Engineer: What surface does the binder cover? The target is a metallopeptidase family protein from Geminicoccus, and the binder is a nanobody.

Target sequence: MDERGWFPPSADDIVRIGQEVLADLPEPFRSPLRDVPIIVQELAGDDLVREMQLENPYDLTGLYAGTPVGLQESREIGSQPDMIFLFRQAILAEWCETDVDFENLVRNVLIHEIAHHFGWSDEDIERVEFG

Starting nanobody: QVQLVESGGGMVQPGGSLRLSCAASGFTFGDRELSWVRRAPGKGPEWVSDISASGDTTYYADSVKGRFTISRDNAKNTLYLQMNSLKPEDTALYYCVKLTLLGGEASPSWGQGTQVTVSS

A model of the two together, with the target as the first chain:
């Protein structure tokens, strides 16, 4: 029955995989992400495509959205948590083109966005990927 | 300057209904996709629903599909979440959230939240 009625991974599947990736990160990389939600959308919306000047919404598989160092809301109580956006259709398209394991693809998208946001070194990324 | 103010929470028995509102100011409301996110006691935040800027496209987490309806009134700068057939596991602090891009930097904004308690 599996593979015969097989459907592409759902938004909830991607959230589950992403949460497992975050939970499995070694310290000191895990703690800063403990309250960061994963938001799955089907595709980057028109406003995001325009503002990021993307040629194609399928070019954006993920996006780490952090709280800016803004004077309007500096040192807010309860902290405005960061968020990670994953774009399901873009991820599925890459999966179909590259034939990589889907869970590893989601992991790689997440690690890339997180690494870019936090400025992780190549050594940091290797530790996260090899343990 | 950006303000998101949630309201409409309360205590309700299982099977009941609530309608949450999020009053927005400090940005062009009709240009932005908006989300509902919830935080249950002792858990991290969980995505609930998204709505496009126009209101024409909506998305739901599987746990709430068929029970919750997101909507918006761009003339009133208000986002809504209609919650029907409420269950104890829906007990959470509910937030409306927007993503802001300023010069290519993504910045989330949250409201203060409104408490929903579903208890037998």
């Amino acid at each position: 029955m599996d593979e015969r009625g097989w459907f592409p991974p759902s938004a909830d599947d991607i959230v589950r995989i992403g949460q497992e990736v975050l939970a499995d990160l070694p310290e000191p990389f895990r703690s800063p992400l403990r309250d960061v939600p994963i938001i799955v959308q089907e595709l980057a919306g028109d406003d995001l495509v325009r503002e990021m000047q993307l040629e194609n919404p399928y070019d954006l598989t993920g996006l780490y959205a952090g709280t800016p160092v803004g004077l309007q809301e500096s040192r807010e109580i309860g902290s405005q948590p960061d968020m990670i956006f994953l774009f399901r259709q873009a991820i599925l398209a890459e999966w179909c083109e590259t034939d990589v394991d889907f869970e590893n693809l989601v992991r790689n998208v997440l690690i890339h966005e997180i690494a870019h946001h936090f400025g992780w070194s190549d050594e940091d990324i290797e530790r996260v990927e090899f343990g | 300057q950006v303000q998101l103010v949630e309201s409409g929470g309360g205590m309700v028995q299982p099977g009941g209904s609530l309608r949450l509102s999020c009053a927005a100011s400090g940005f062009t409301f009709g240009d932005r996709e908006l989300s509902w996110v919830r935080r249950a006691p002792g858990k991290g935040p969980e995505w609930v629903s998204d709505i496009s800027a126009s209101g024409d496209t909506t998305y739901y987490a599987d746990s709430v599909k068929g029970r919750f309806t997101i909507s918006r009134d761009n003339a009133k700068n208000t986002l809504y979440l209609q919650m029907n057939s409420l269950k104890p596991e829906d007990t959470a602090l509910y937030y409306c959230v927007k993503l802001t891009l300023l010069g290519g930097e993504a910045s989330p904004s949250w409201g203060q939240g409104t408490q929903v308690t579903v208890s037998s």

Analyst: It covers strands bearing the target's Ile39, Leu63, Ala65, Met83 and Phe85, with neighbouring loops and an acidic helix carrying Glu51. Numbering is sequential along each chain, with no antibody scheme. All structures and outcomes here are model predictions, so experiments might show something different.

Engineer: How does the mutant L99W+S107K fare?

Analyst: In the binder's CDR3, Leu99 rests on the target's Phe85, while Ser107 grazes Ala65 and Gly66. The mutant scores below the starting design, which remains our baseline. It has no reliable predicted pose, and the two mutations' effects can't be separated here.

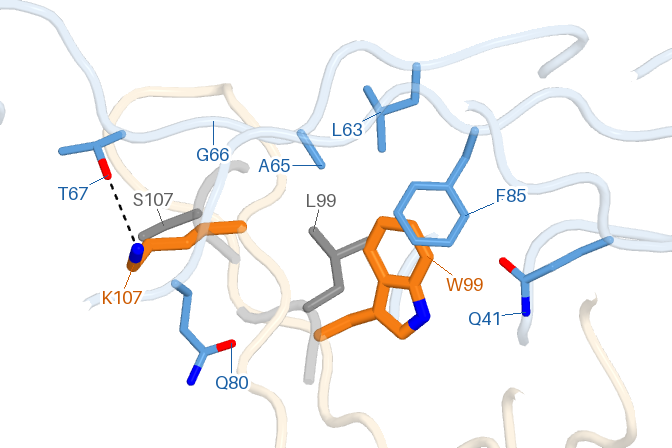
L99W+S107K near the target's Ala65, Gly66 and Phe85, with old side chains gray, new ones orange and target residues blue. Throughout, dashed lines are the polar contacts of just the one model drawn; the text follows the consensus of the predictions, so the two can differ.

Engineer: What about L99K alone?

Analyst: This swaps the leucine against the target's Phe85 for a charged side chain. It is inferior by the score, and no dependable pose emerges. A hydrophobic patch probably offers lysine little compensation for shedding water.

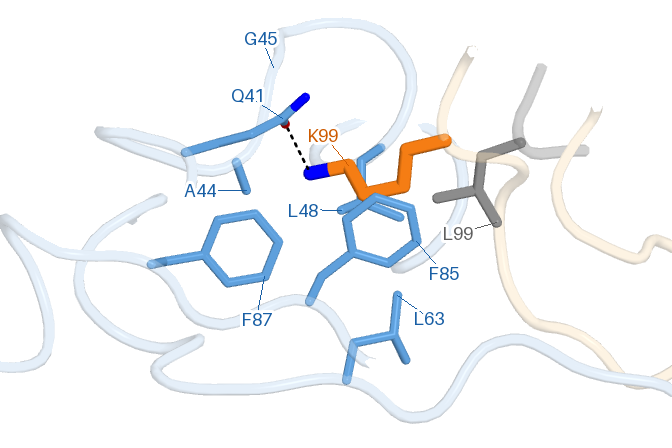
L99K with the target's Leu48, Leu63 and Phe85.

Engineer: And A53S, in CDR2?

Analyst: The binder's Ala53 has no consistent target contact. The mutant scores above the baseline and replaces it. Serine finds no steady partner either, although the binder's Trp47 now meets the target's Ala11, and Leu99 reaches the target's Leu63. The benefit may be indirect, since local contacts don't explain it.

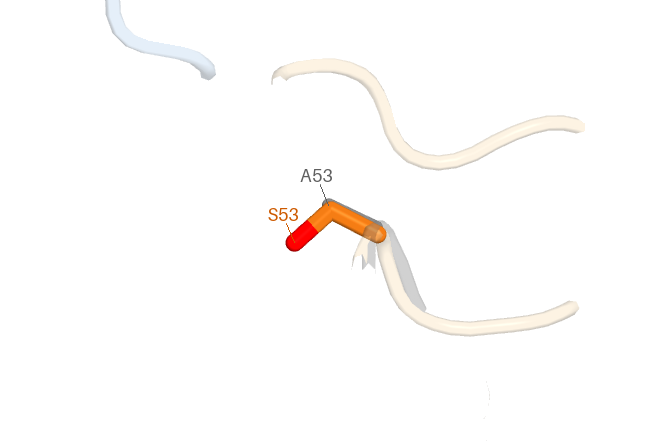
A53S, with the old binder laid onto the new pose and no target residue close enough to draw.

Engineer: What does P108A do?

Analyst: Pro108 in CDR3 lies against the target's Ala65 and Met83. The mutant scores about level with the baseline, so proline stays. Alanine retains only Met83, while the binder's Glu105 picks up the target's Pro68, possibly offsetting the loss.

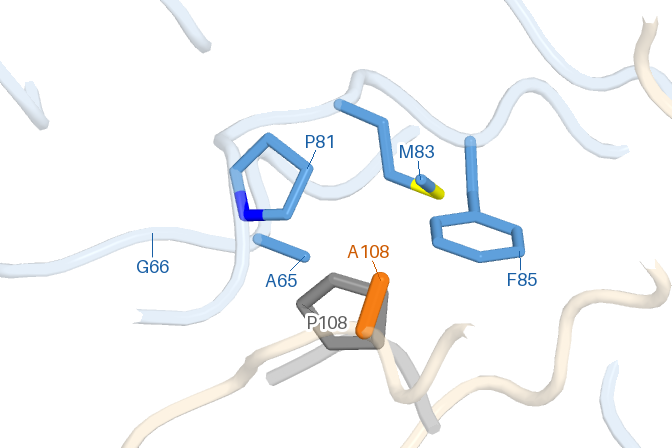
P108A beside the target's Ala65 and Met83.

Engineer: How about F27H+S107F?

Analyst: Phe27 in CDR1 has no lasting contact, and the binder's Ser107 only brushes the target's Ala65. The score is essentially unchanged, and neither mutation is kept. His27 remains unengaged, while Phe107 lies along the target's Gly66, Thr67 and Pro68. Other CDR3 contacts appear, but the binder's Arg32 stops packing against the target's Asp47. Added contacts need not improve a design.

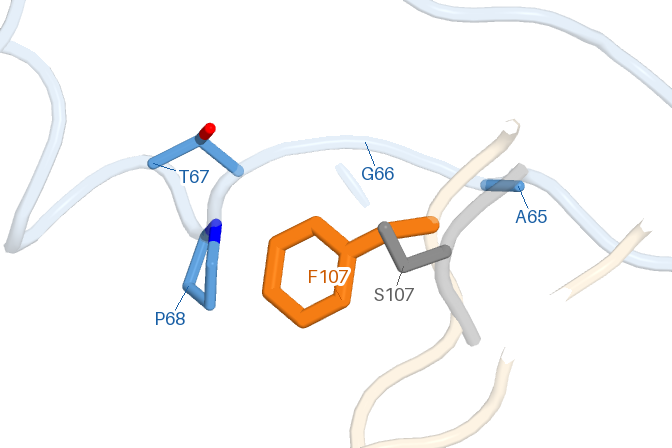
S107F with the target's Gly66, Thr67 and Pro68.

Engineer: What happens with P108G?

Analyst: This removes the proline ring that sits on the target's Ala65 and Met83. The result is roughly a tie, leaving the baseline in place. Glycine only skims that surface, and the binder's Glu105 again meets the target's Pro68. Taken with alanine, this suggests the ring is dispensable.

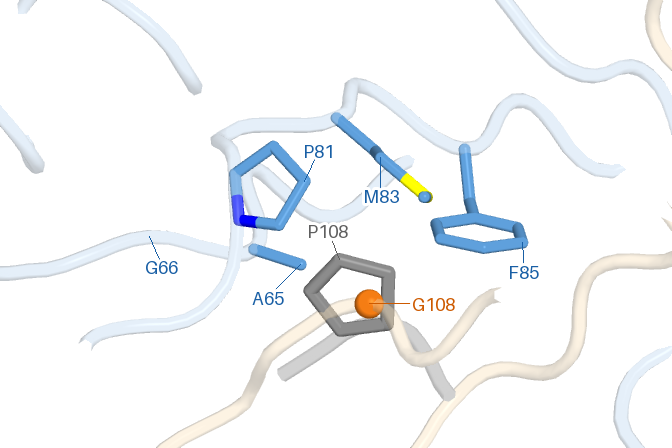
P108G near the target's Ala65, Pro81 and Met83.

Engineer: And D50L?

Analyst: Asp50 in CDR2 leans on the target's Gln41. This mutant is superior by the score and becomes the baseline. The pose shifts, with leucine only lightly touching the target's Gln41 and Gly45. The binder's Glu33 gains hydrogen bonds to the target's Asp47, which loses its salt bridge to Arg32 but also its like-charge neighbour, the binder's Asp31. The gain may come from this resettling, or from removing a negative charge near an acidic surface.

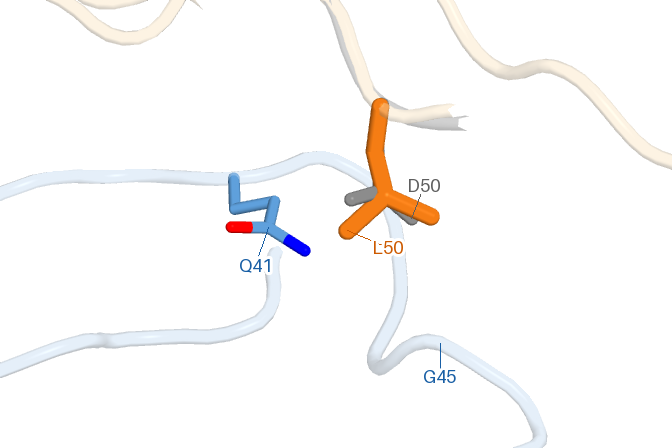
D50L by the target's Gln41 and Gly45, with the old binder laid onto the new pose.

Engineer: Where does R32Q+L99W land?

Analyst: Arg32 in CDR1 forms a salt bridge with the target's Glu51, and Leu99 contacts the target's Phe85. It lands far below the baseline, without a credible pose. Losing the charge pair and crowding the hydrophobic patch are both plausible causes, but neither mutation appears alone.

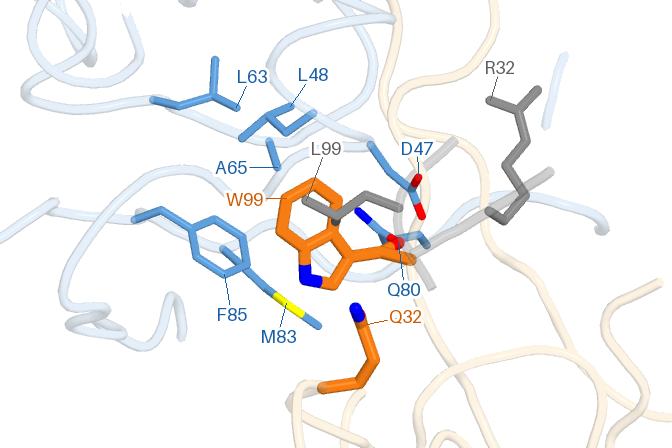
R32Q+L99W with the target's Asp47, Leu63 and Phe85.

Engineer: What about S109L?

Analyst: Ser109 in CDR3 just reaches the target's Gln80. The score hardly moves, and serine stays. Leucine makes fuller contact with Gln80, and the binder's Leu102 meets the target's Pro68. Covering a polar loop residue probably brings little hydrophobic benefit.

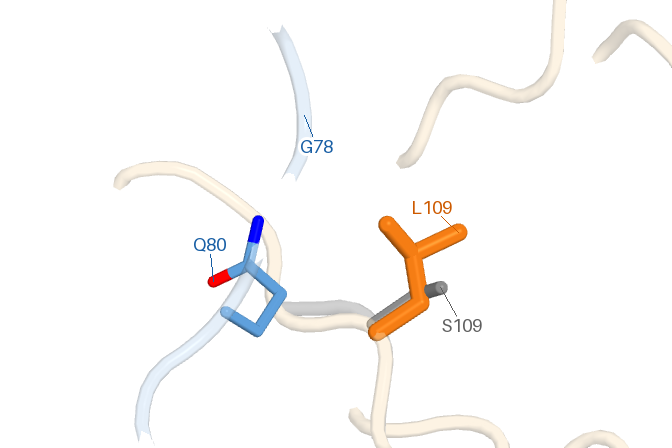
S109L beside the target's Gly78 and Gln80.

Engineer: How does L99H compare?

Analyst: Histidine replaces the leucine resting on the target's Phe85. By the score it is far inferior, and its placement is uncertain. A flat, polar ring seems a poor substitute for leucine here, even beside an aromatic partner.

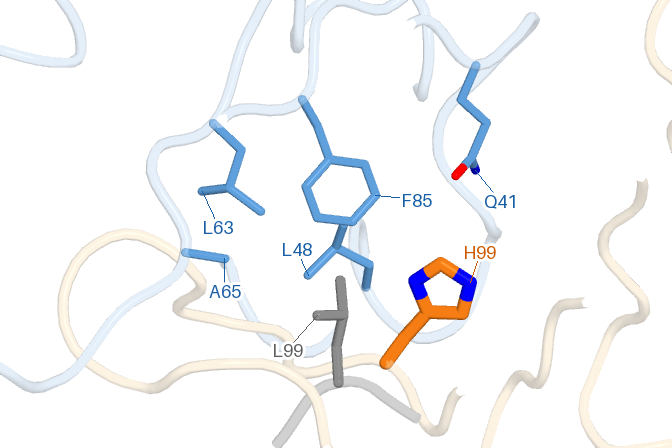
L99H laid onto the earlier design's pose, near the target's Leu63 and Phe85.

Engineer: And S53N?

Analyst: In the current baseline, the binder's Ser53 hydrogen-bonds to the target's Asp47 through both backbone and side chain. The mutant scores far below it, with no trustworthy pose. Asparagine can also hydrogen-bond, but may be too large for a spot that accepts alanine and serine.

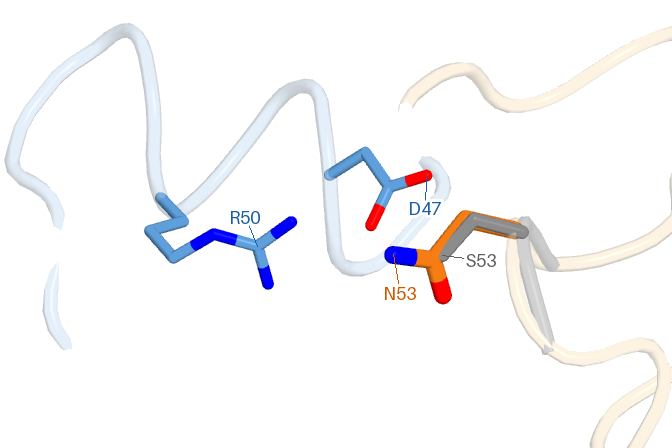
S53N laid onto the earlier design's pose, with the target's Asp47 and Arg50.

Engineer: What does L50I do?

Analyst: The binder's Leu50, grazing the target's Gln41 and Gly45, becomes its isomer. The mutant is far inferior by the score. Isoleucine brushes the target's Ile39 and Gln41, and the binder's Ser53 loses a hydrogen bond to Asp47. Branching nearer the backbone may disturb how CDR2 sits.

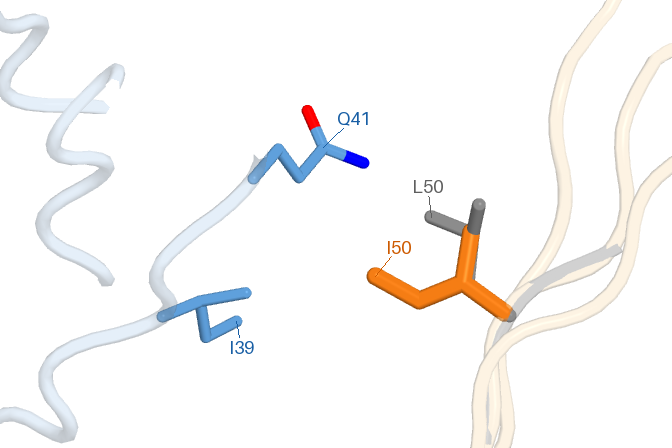
L50I by the target's Ile39 and Gln41, with the old binder laid onto the new pose.

Engineer: And L50F?

Analyst: The same leucine, in light contact with the target's Gln41 and Gly45, gives way to an aromatic ring. This scores far below the baseline and yields no reliable pose. The ring may be too bulky. Given the isoleucine result, shape seems to matter beyond hydrophobicity.

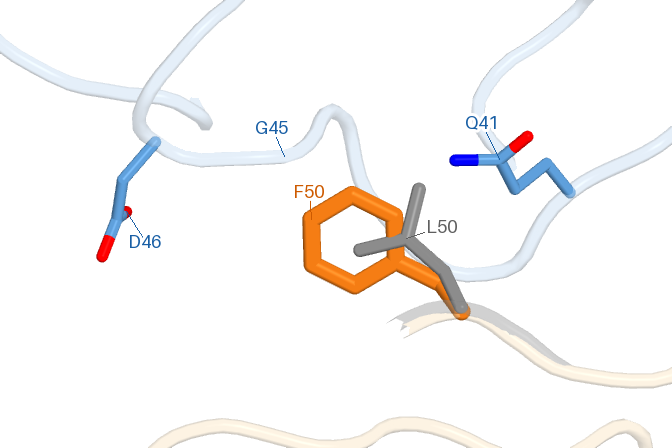
L50F laid onto the earlier design's pose, near the target's Gln41, Gly45 and Asp46.

Engineer: How about L99V?

Analyst: This shortens the side chain touching the target's Phe85. The score falls far below the baseline's. The binder adopts a different pose, with valine against the target's Met83 instead. Valine is hydrophobic but probably lacks leucine's reach.

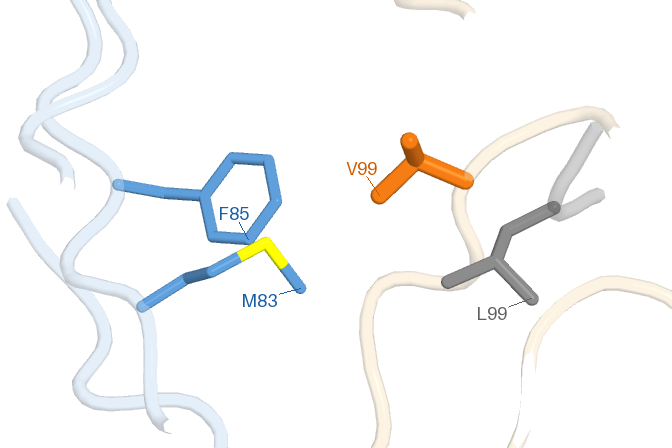
L99V with the target's Met83 and Phe85, the old binder laid onto the new pose.

Engineer: What happens with L101N?

Analyst: Leu101 in CDR3 lies against the target's Leu48, Glu51 and Met52. The two designs score about alike, so leucine stays. Asparagine touches Glu51 and hydrogen-bonds to its backbone, while the binder's Ser53 loses a bond to the target's Asp47. The new polar contact may balance the losses.

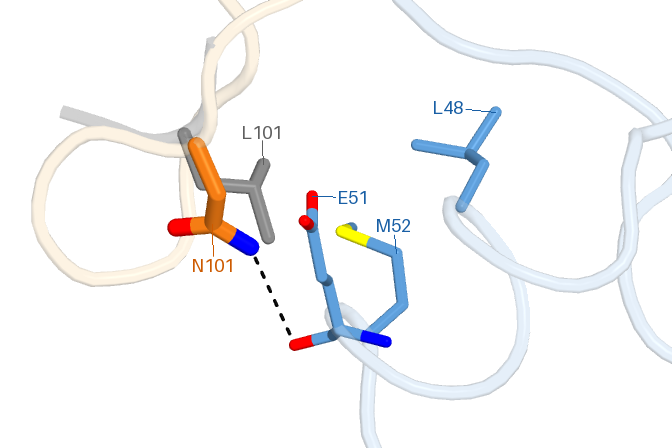
L101N beside the target's Leu48, Glu51 and Met52.

Engineer: And E33S+A106L?

Analyst: Glu33 in CDR1 touches the target's Gly45 and hydrogen-bonds to the backbone of Asp46 and Asp47, but puts its negative charge near Asp47's. Ala106 in CDR3 contacts the target's Leu63 and Ala65, with a backbone-to-backbone hydrogen bond to Gly66. The mutant is far superior by the score and becomes the baseline.

Ser33 bonds to the target's Asp47 through backbone and side chain without the repulsion, and the binder's Arg32 regains its salt bridge there. Leu106 keeps alanine's contacts and adds the target's Leu48. The backbone of the binder's Asp31 also bonds to the target's Arg50, while Ser53 exchanges the target's Asp47 for Asp46. Charge relief and fuller packing could both help, but their shares can't be separated.

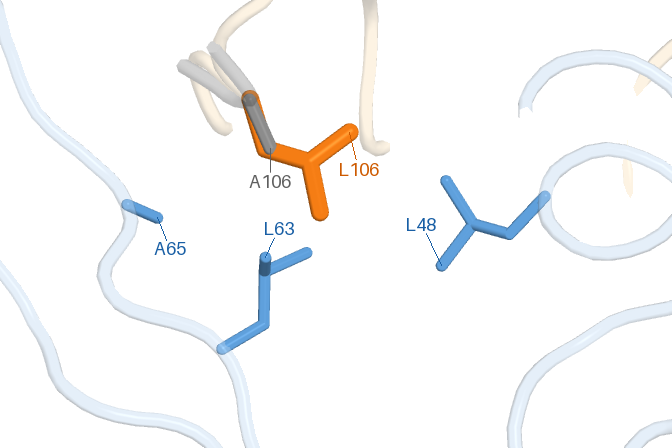
A106L with the target's Leu48, Leu63 and Ala65.

Engineer: Which design is best overall?

Analyst: The one carrying E33S+D50L+A53S+A106L. It scores far above the start, and its interface is predicted with confidence.

Its sequence: QVQLVESGGGMVQPGGSLRLSCAASGFTFGDRSLSWVRRAPGKGPEWVSLISSSGDTTYYADSVKGRFTISRDNAKNTLYLQMNSLKPEDTALYYCVKLTLLGGELSPSWGQGTQVTVSS

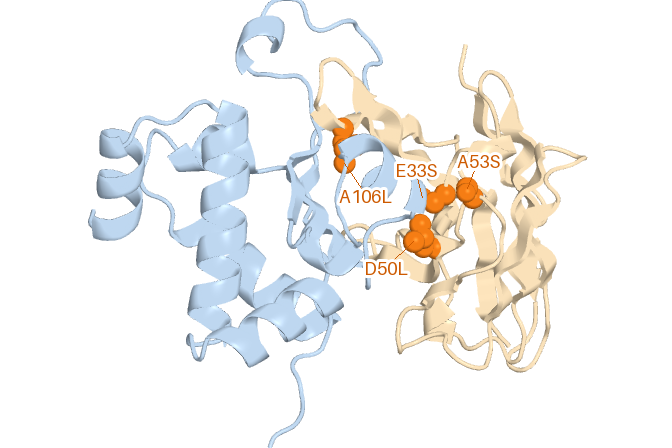
The whole final complex, with the target pale blue, the binder pale orange and side chains that differ from the start as orange spheres.

Engineer: So what does this target want from a binder?

Analyst: The predictions favor well-fitted aliphatic side chains over the strands: the binder's Leu99 on the target's Phe85, and Leu106 across the target's Leu63, Ala65 and nearby Leu48. At the acidic helix, they favor small hydrogen-bond donors at binder positions 33 and 53, with Arg32 pairing with the target's Asp47 and Glu51. The support for positions 32, 33 and 106 comes only from paired mutations. Position 50 prefers leucine among the residues tried. The framework's Pro45, Trp47 and Trp110 and CDR2's Tyr59 add packing, though no mutant tests them.

The predictions argue against lysine, histidine, valine and probably tryptophan at binder position 99, isoleucine or phenylalanine at 50, asparagine at 53, and probably negative charge facing the helix. Positions 27, 101, 107, 108 and 109 tolerate the substitutions tried, without a clear gain in predicted binding.